# Side-chain preferences of a nanobody against Cofilin-1-B

The nanobody covers a surface of Cofilin-1-B, an actin-binding protein, that extends from the first helix across neighbouring strands, loops and short helices. Acidic side chains and lysines lie there among exposed hydrophobic residues.

Target sequence: MASGVMVSDDVVKVFNDMKVRHQLSPEEAKKRKKAVIFCLSDDKKTIILEPGKEILQGDVGCNVEDPYKTFVKMLPRNDCRYALYDALYETKETKKEDLVFVFWAPEEASLKSKMIYASSKDAIRKRFTGIKHEWQTNTYDDINDPCNLADKLGGNTVVSLEGKSLRS

Starting nanobody: QLQLVESGGGLVQAGGSLRLSCTASGRLDSMGWFRQGPGKEREFVALITEYEGRTYYADSVKGRFTISRDNAKNTLYLQMNSLKSEDTAVYYCAATDYVSVSVRAYDYWGKGTRVTVSS

Structure prediction before any mutation:
């Protein structure tokens, strides 16, 4: 049954800001999140933004060359997290941009952490109205392979992620 | 147009304490403190969120610095304890619509207040 964990209004605001596709000024666009990580508060009662675990769109191509690799490096080896990643990808016909809700549940996380995050997942996902892609992943080998993300986005139709070809 | 005015900087010996204040001309969303040391880039120190008042700290200041806010006075505080020479910097108050540790995300900045920690 659901854990009763609340979702911070800041988390919902970040999702809504990242979901917006209408015209933004160049300065507003640079402040949009490319990636953001969420965790439980210290008292385990609320899902909150994890401080310092973010990539802004304005960072990409500036101090962040590989936003997906940088995002993966922010995930802890021994604890669970939720995240939003704004994936920029291409098919043969067009460029696309979609939000992916990631549940990071590594094998090395404690049983207690896995249980709390698993039981809280529906609470946070329900606040992310209209999200199309959800990805639960358990190992760095899985999440480090961008082809696995591409499979969630559109399978074999996806030819590049973040400007990098997906051929082995 | 939001204006932010810092005060409380000064010279202090290592191990000492200072309290910085930042008075805002209007209602604030998320607010933070940043600092710029000699020859360094401006870096995140602490922030407090708009609705829930959650606090976040840079690793280098955790346990020593405390951010707080008095909404009735539109004033942000930074209590700095156990000061070290590496805390020497100009300290800036900043405000933004977004919860972020990045300088890039902050729209409104004060002029700064200098803190010098002598050994």
């Amino acid at each position: 049954m659901a854990s009763g964990v609340m979702v911070s209004d800041d988390v919902v605001k970040v999702f809504n800001d990242m979901k917006v596709r209408h015209q933004l000024s160049p300065e507003e666009a640079k402040k949009r999140k490319k990636a953001v990580i969420f965790c439980l508060s210290d008292d385990k009662k609320t899902i909150i933004l994890e401080p310092g675990k973010e990539i802004l769109q304005g960072d990409v191509g500036c101090n962040v060359e590989d936003p997906y690799k940088t995002f993966v490096k922010m995930l802890p080896r021994n604890d669970c997290r939720y995240a939003l990643y704004d994936a920029l990808y291409e098919t043969k016909e067009t460029k696309k941009e979609d939000l992916v809700f990631v549940f990071w549940a590594p094998e090395e996380a404690s049983l207690k952490s896995k249980m709390i995050y698993a039981s809280s997942k529906d609470a946070i996902r329900k606040r992310f109205t209209g999200i199309k892609h959800e990805w639960q992943t358990n190992t760095y080998d899985d999440i480090n392979d961008p082809c696995n993300l591409a499979d969630k986005l559109g399978g074999n139709t996806v030819v590049s992620l973040e400007g990098k070809s997906l051929r082995s | 147009q939001l204006q932010l005015v810092e005060s409380g900087g000064g010279l202090v010996q290592a191990g000492g304490s200072l309290r910085l204040s930042c008075t805002a001309s209007g209602r604030l969303d998320s607010m933070g403190w940043f600092r710029q040391g000699p020859g360094k880039e401006r870096e995140f120190v602490a922030l407090i969120t708009e609705y829930e008042g959650r606090t976040y700290y840079a690793d280098s200041v955790k346990g020593r610095f405390t951010i707080s806010r008095d909404n009735a006075k539109n004033t942000l505080y930074l209590q700095m304890n156990s000061l070290k020479s590496e805390d020497t910097a100009v300290y800036y108050c900043a405000a933004t619509d977004y919860v972020s540790v990045s300088v890039r995300a902050y729209d409104y900045w004060g002029k700064g207040t200098r803190v010098t920690v002598s050994s």

All structures and binding outcomes here are computed predictions, not measurements. Residues are numbered sequentially along each chain, not by an antibody scheme. Each round alters the parent sequence, meaning the best nanobody so far, and is judged against it.

1. The first round swaps tyrosine 56 to leucine at the edge of CDR2, the second binding loop. The tyrosine rests against target Leu49 and Pro51 and hydrogen-bonds to the former's backbone. Predicted affinity falls sharply relative to the parent sequence. No reliable pose emerges, suggesting that leucine cannot replace the broad ring and its polar tip.

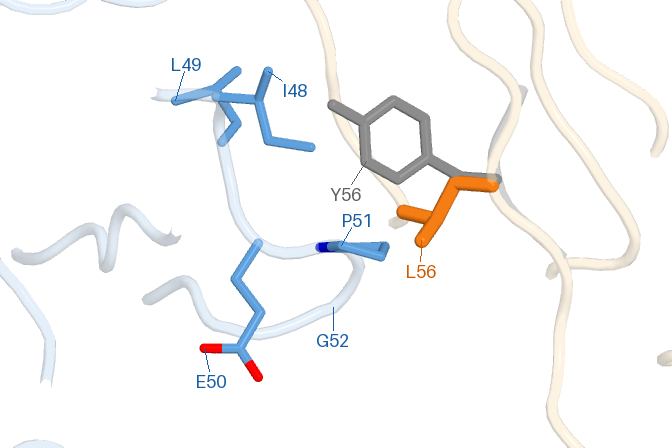
Tyrosine 56 to leucine, overlaid near target Leu49 and Pro51, with the old side chain gray, the new one orange and target residues blue. Throughout, dashed lines are the polar contacts of just the one model drawn; the description keeps to bonds found in a majority of the models.

2. Arginine 104 to glycine removes a CDR3 side chain that touches target Leu56 and Gly58, hydrogen-bonds to the latter's backbone and forms a salt bridge with target Asp59. Relative to the parent sequence, modelled binding deteriorates severely. The nanobody cannot be placed with confidence, plausibly because glycine gives up these contacts and loosens the loop.

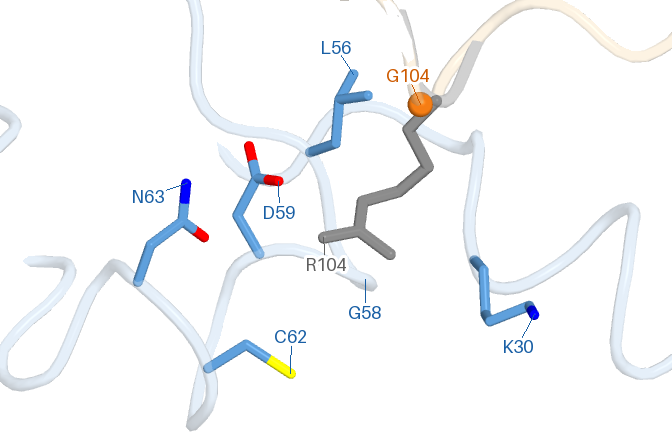
Arginine 104 to glycine, beside target Leu56, Gly58 and Asp59.

3. Aspartate 29 to serine changes a CDR1 residue with no consistent target contact. For this variant, binding is predicted to improve greatly, and the swap is kept. Serine only grazes target Lys13, but elsewhere binder Tyr56 gains a hydrogen bond to target Asp10, binder Lys62 a salt bridge to target Asp42, and binder Val101 packing against target Glu54. Removing a negative charge may ease the approach to the acidic start of the target's first helix.

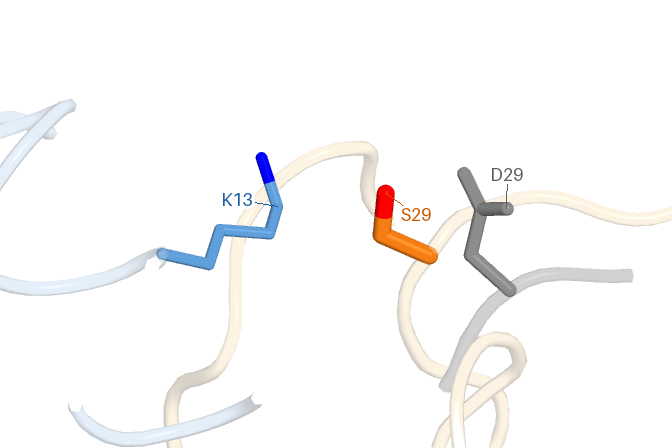
Aspartate 29 to serine, near target Lys13.

4. Threonine 49 to glutamine lengthens a CDR2 residue that lies against target Asp10 and hydrogen-bonds to it. The swap merits a look because it impairs predicted binding although glutamine makes both interactions too. The contacts do not explain the loss, and threonine stays.

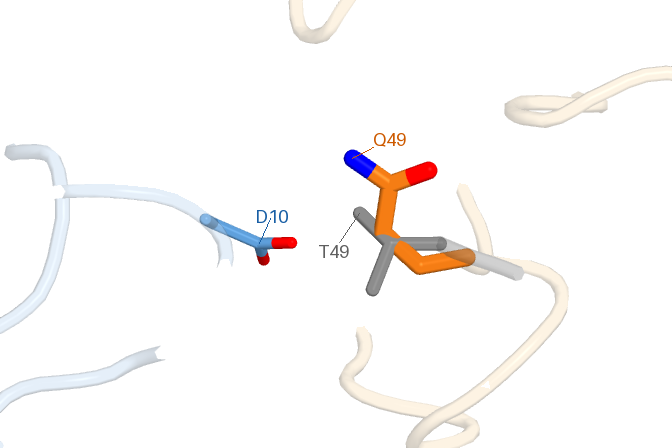
Threonine 49 to glutamine, beside target Asp10.

5. Tyrosine 56 to asparagine replaces the ring that covers target Leu49 and Pro51 and now hydrogen-bonds to target Asp10. For computed binding, the swap is very harmful. Asparagine retains only the proline contact, and binder Lys62, Val99 and Ser102 each lose an interaction. A small amide seems unable to span this hydrophobic patch.

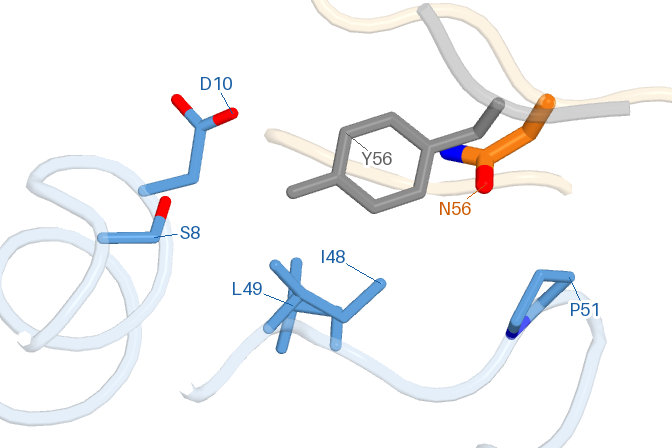
Tyrosine 56 to asparagine, with target Asp10, Leu49 and Pro51.

6. Aspartate 107 to tyrosine, late in CDR3, replaces the salt-bridge partner of target Lys31. The swap is expected to impair binding greatly. Tyrosine leans on that lysine, which gains a hydrogen bond to the backbone of binder Arg104, but some contacts with target Asp10 and Glu54 disappear. Packing apparently makes a poor substitute for the charge pair.

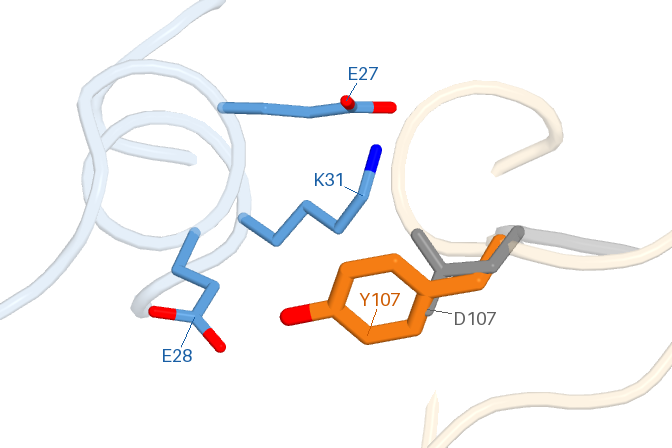
Aspartate 107 to tyrosine, near target Glu27, Glu28 and Lys31.

7. Alanine 105 to aspartate puts a charge at a CDR3 position that only brushes target Lys31 and Leu56. Predicted affinity drops far below that of the parent sequence. The nanobody adopts another pose, with the aspartate near target Asp66 and paired with target Lys69 and Lys164. The original arrangement may lack room for more than a methyl group.

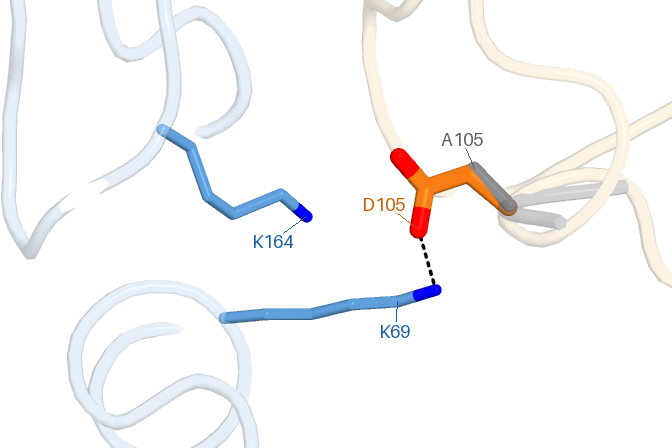
Aspartate 105 to aspartate's predecessor, alanine, are overlaid near target Lys69 and Lys164.

8. Serine 100 to tyrosine enlarges a CDR3 residue that hydrogen-bonds to target Glu54. Against the parent sequence, computed binding deteriorates markedly, and no dependable pose is found. Tyrosine also carries a hydroxyl, but its ring probably holds the group too far out and crowds the site.

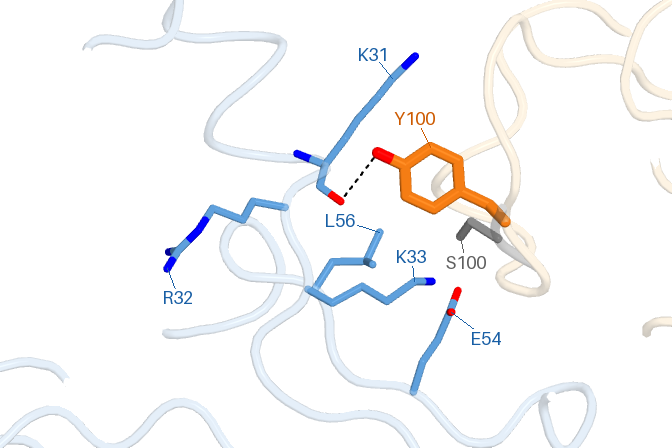
Serine 100 to tyrosine, among target Lys33, Glu54 and Leu56.

9. Arginine 54 to lysine preserves the charge of a CDR2 residue lying against target Ile48. For this variant, binding is predicted to worsen greatly. Lysine leaves the isoleucine and merely skims target Ser8 and Asp10, while binder Thr49 loses its hydrogen bond and binder Glu52 its packing. Arginine's reach and flat guanidinium group appear to matter beyond charge alone.

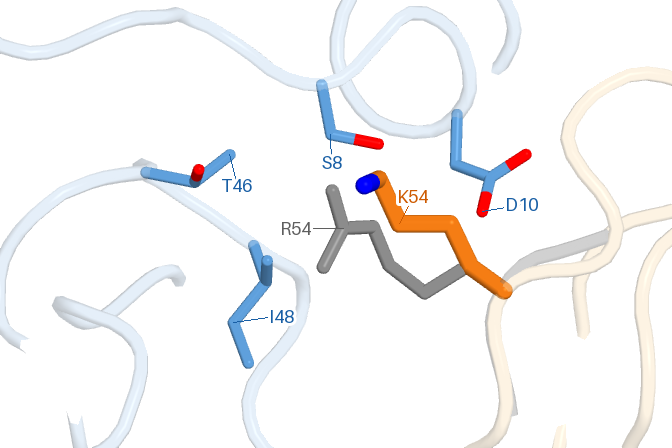
Arginine 54 to lysine, with target Ser8, Asp10 and Ile48.

10. Alanine 105 to phenylalanine adds a ring where the parent sequence lightly meets target Lys31 and Leu56. The result is instructive, since this uncharged swap also severely impairs modelled binding. The pose changes, bringing phenylalanine against target Pro146, Lys164 and Leu166. Size therefore seems a likelier obstacle than charge.

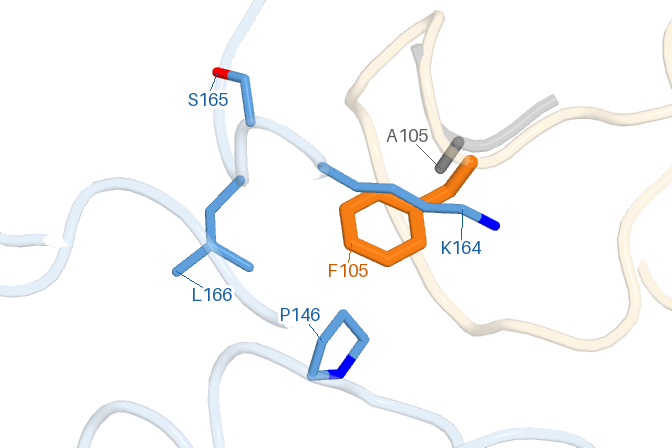
Alanine 105 to phenylalanine, overlaid near target Pro146, Lys164 and Leu166.

11. Valine 99 to arginine alters a CDR3 residue nestled among target Asp10, Lys13 and Leu49, its backbone hydrogen-bonded to target Lys33. For predicted binding, the swap is highly damaging. No convincing complex results, perhaps because a long, positive side chain fits badly in a compact site flanked by lysines.

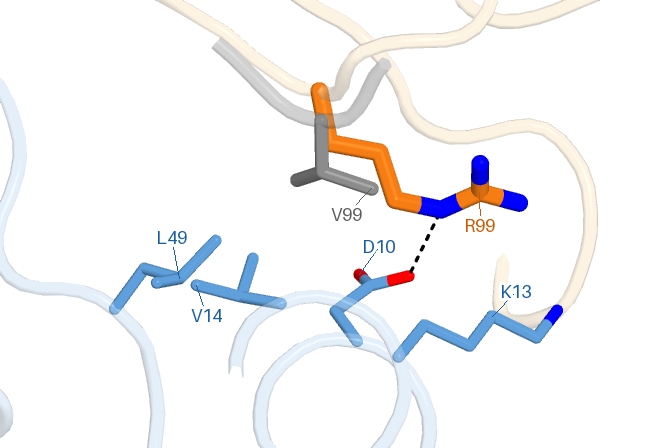
Valine 99 to arginine, among target Asp10, Lys13, Val14 and Leu49.

12. Tyrosine 51 to serine removes a CDR2 ring that rests on target Lys13. The swap is expected to improve binding, and it joins the parent sequence. Serine hydrogen-bonds to target Asp10, as binder Thr49 does. A short hydroxyl donor probably gains more from this carboxylate than the ring gains from the lysine.

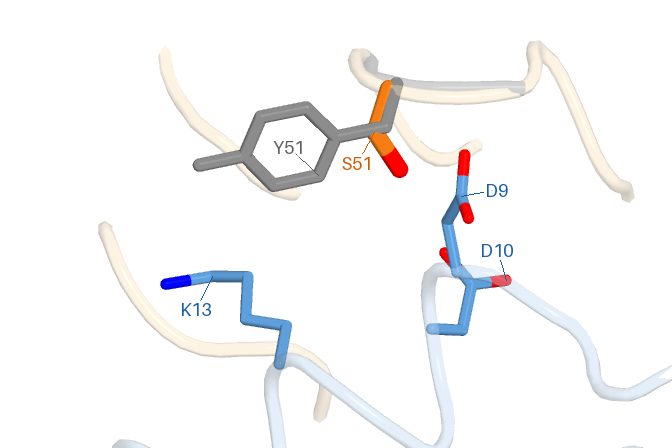
Tyrosine 51 to serine, near target Asp9, Asp10 and Lys13.

13. This round combines tyrosine 56 to tryptophan with valine 99 to isoleucine. The tyrosine touches target Asp10, Leu49 and Pro51, hydrogen-bonding to the first, while the valine touches target Asp10, Lys13, Val14 and Leu49. Predicted affinity rises, and both swaps are carried forward. Tryptophan keeps the contacts with target Leu49 and Pro51; isoleucine keeps those with target Asp10 and Leu49, along with the backbone bond to target Lys33. Elsewhere, contacts form with target Glu28, Lys30 and Gly52, while the salt bridge to target Asp42 and some contacts with target Glu54 lapse. Larger side chains of similar character may fit better, but neither swap can be credited separately.

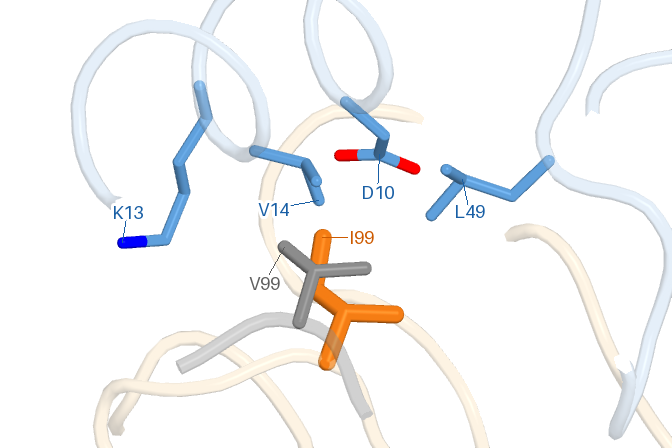
Valine 99 to isoleucine, among target Asp10, Lys13, Val14 and Leu49.

14. Threonine 49 to glutamine recurs in the new parent sequence, where threonine still touches and hydrogen-bonds to target Asp10. Relative to that parent, modelled binding deteriorates. Glutamine keeps the bond but not the packing, and binder Tyr98 loses its hydrogen bond to target Glu28. Together with round 4, this suggests that the shorter side chain suits the spacing better.

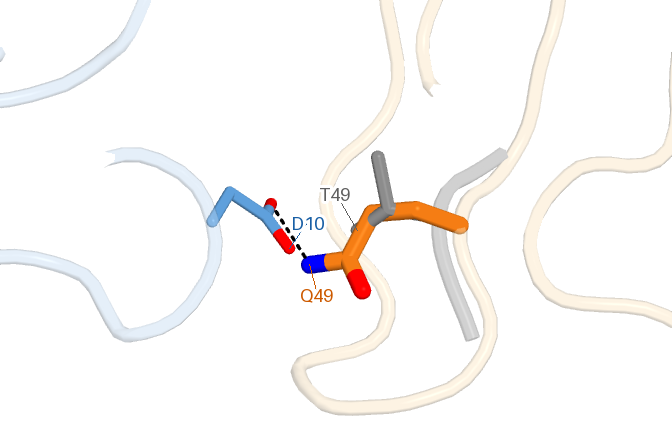
Threonine 49 to glutamine, with target Asp10.

15. Alanine 105 to tryptophan places the largest side chain where contact with target Lys31 and Leu56 remains faint. For this variant, binding is predicted to decline steeply. No trustworthy pose appears, which is consistent with a shortage of space.

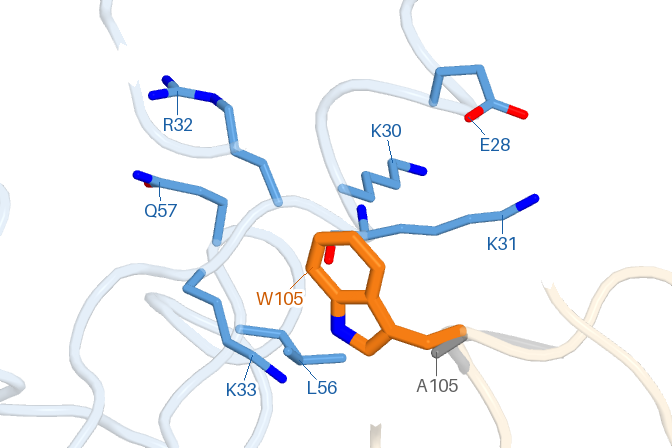
Alanine 105 to tryptophan, overlaid near target Lys31, Arg32 and Leu56.

16. Valine 101 to lysine changes a CDR3 residue that sits against target Gly52 and hydrogen-bonds through its backbone to target Glu54. The swap deserves attention because it badly impairs computed binding, although lysine offers the same backbone groups. The pose is uncertain; valine's compact, branched shape may be what seats this stretch of loop.

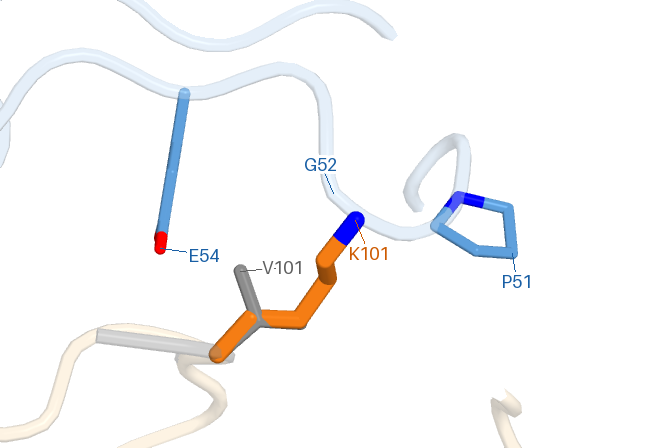
Valine 101 to lysine, overlaid near target Pro51, Gly52 and Glu54.

17. Serine 100 to glutamate replaces the hydroxyl bonded to target Glu54. For predicted binding, the swap is strongly detrimental, leaving no well-defined complex. The carboxylates would probably repel each other, and the tyrosine result suggests that added bulk is also unwelcome.

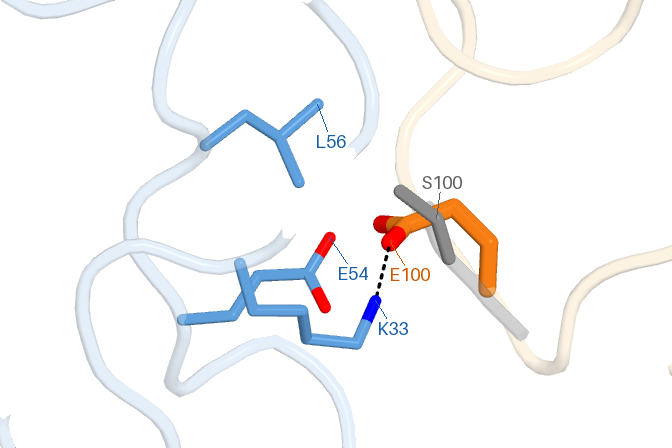
Serine 100 to glutamate, beside target Lys33, Glu54 and Leu56.

18. Alanine 105 to tyrosine exchanges the methyl group that grazes target Lys31 and Leu56 for a phenol-bearing side chain. The swap is expected to impair binding severely. The nanobody finds no reliable placement, and crowding again offers a reason that fits every replacement tried here.

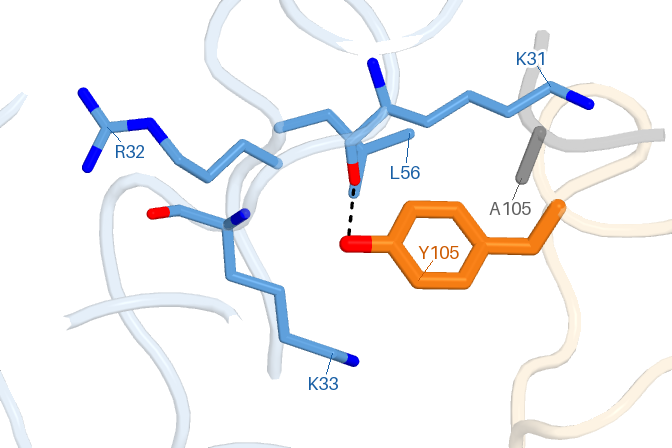
Alanine 105 to tyrosine, near target Lys31, Arg32, Lys33 and Leu56.

The best design overall is that of round 13, with a confidently modelled interface and far better predicted binding than the start. It carries aspartate 29 to serine, tyrosine 51 to serine, tyrosine 56 to tryptophan and valine 99 to isoleucine.

Final nanobody: QLQLVESGGGLVQAGGSLRLSCTASGRLSSMGWFRQGPGKEREFVALITESEGRTWYADSVKGRFTISRDNAKNTLYLQMNSLKSEDTAVYYCAATDYISVSVRAYDYWGKGTRVTVSS

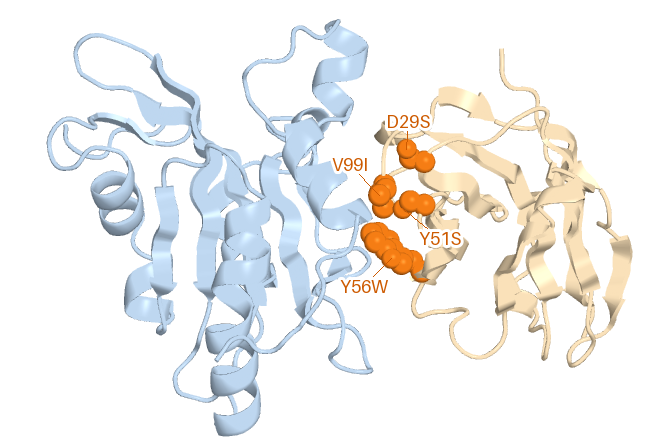
The whole final complex, with the target pale blue, the binder pale orange and side chains that differ from the start as orange spheres.

The predictions favor an interface carried by CDR2 and CDR3. Facing target Asp10 and Lys13, they prefer small hydroxyl side chains: threonine at binder position 49 and serine at 29 and 51. The hydrophobic patch of target Ile48, Leu49 and Pro51 is best met by arginine at binder position 54, an aromatic ring at 56 and a branched aliphatic residue at 99.

Further along CDR3, the models favor binder Ser100 and Val101 beside target Glu54, and salt bridges from binder Arg104 to target Asp59 and from binder Asp107 to target Lys31. In the binder, they disfavor a negative charge at 29, glutamine at 49, long charged residues at 99 to 101, a ring at 100 and the loss of either salt bridge. Binder position 105 is best left as alanine: it scarcely meets the target, yet every larger residue tried there is predicted to bind far more weakly.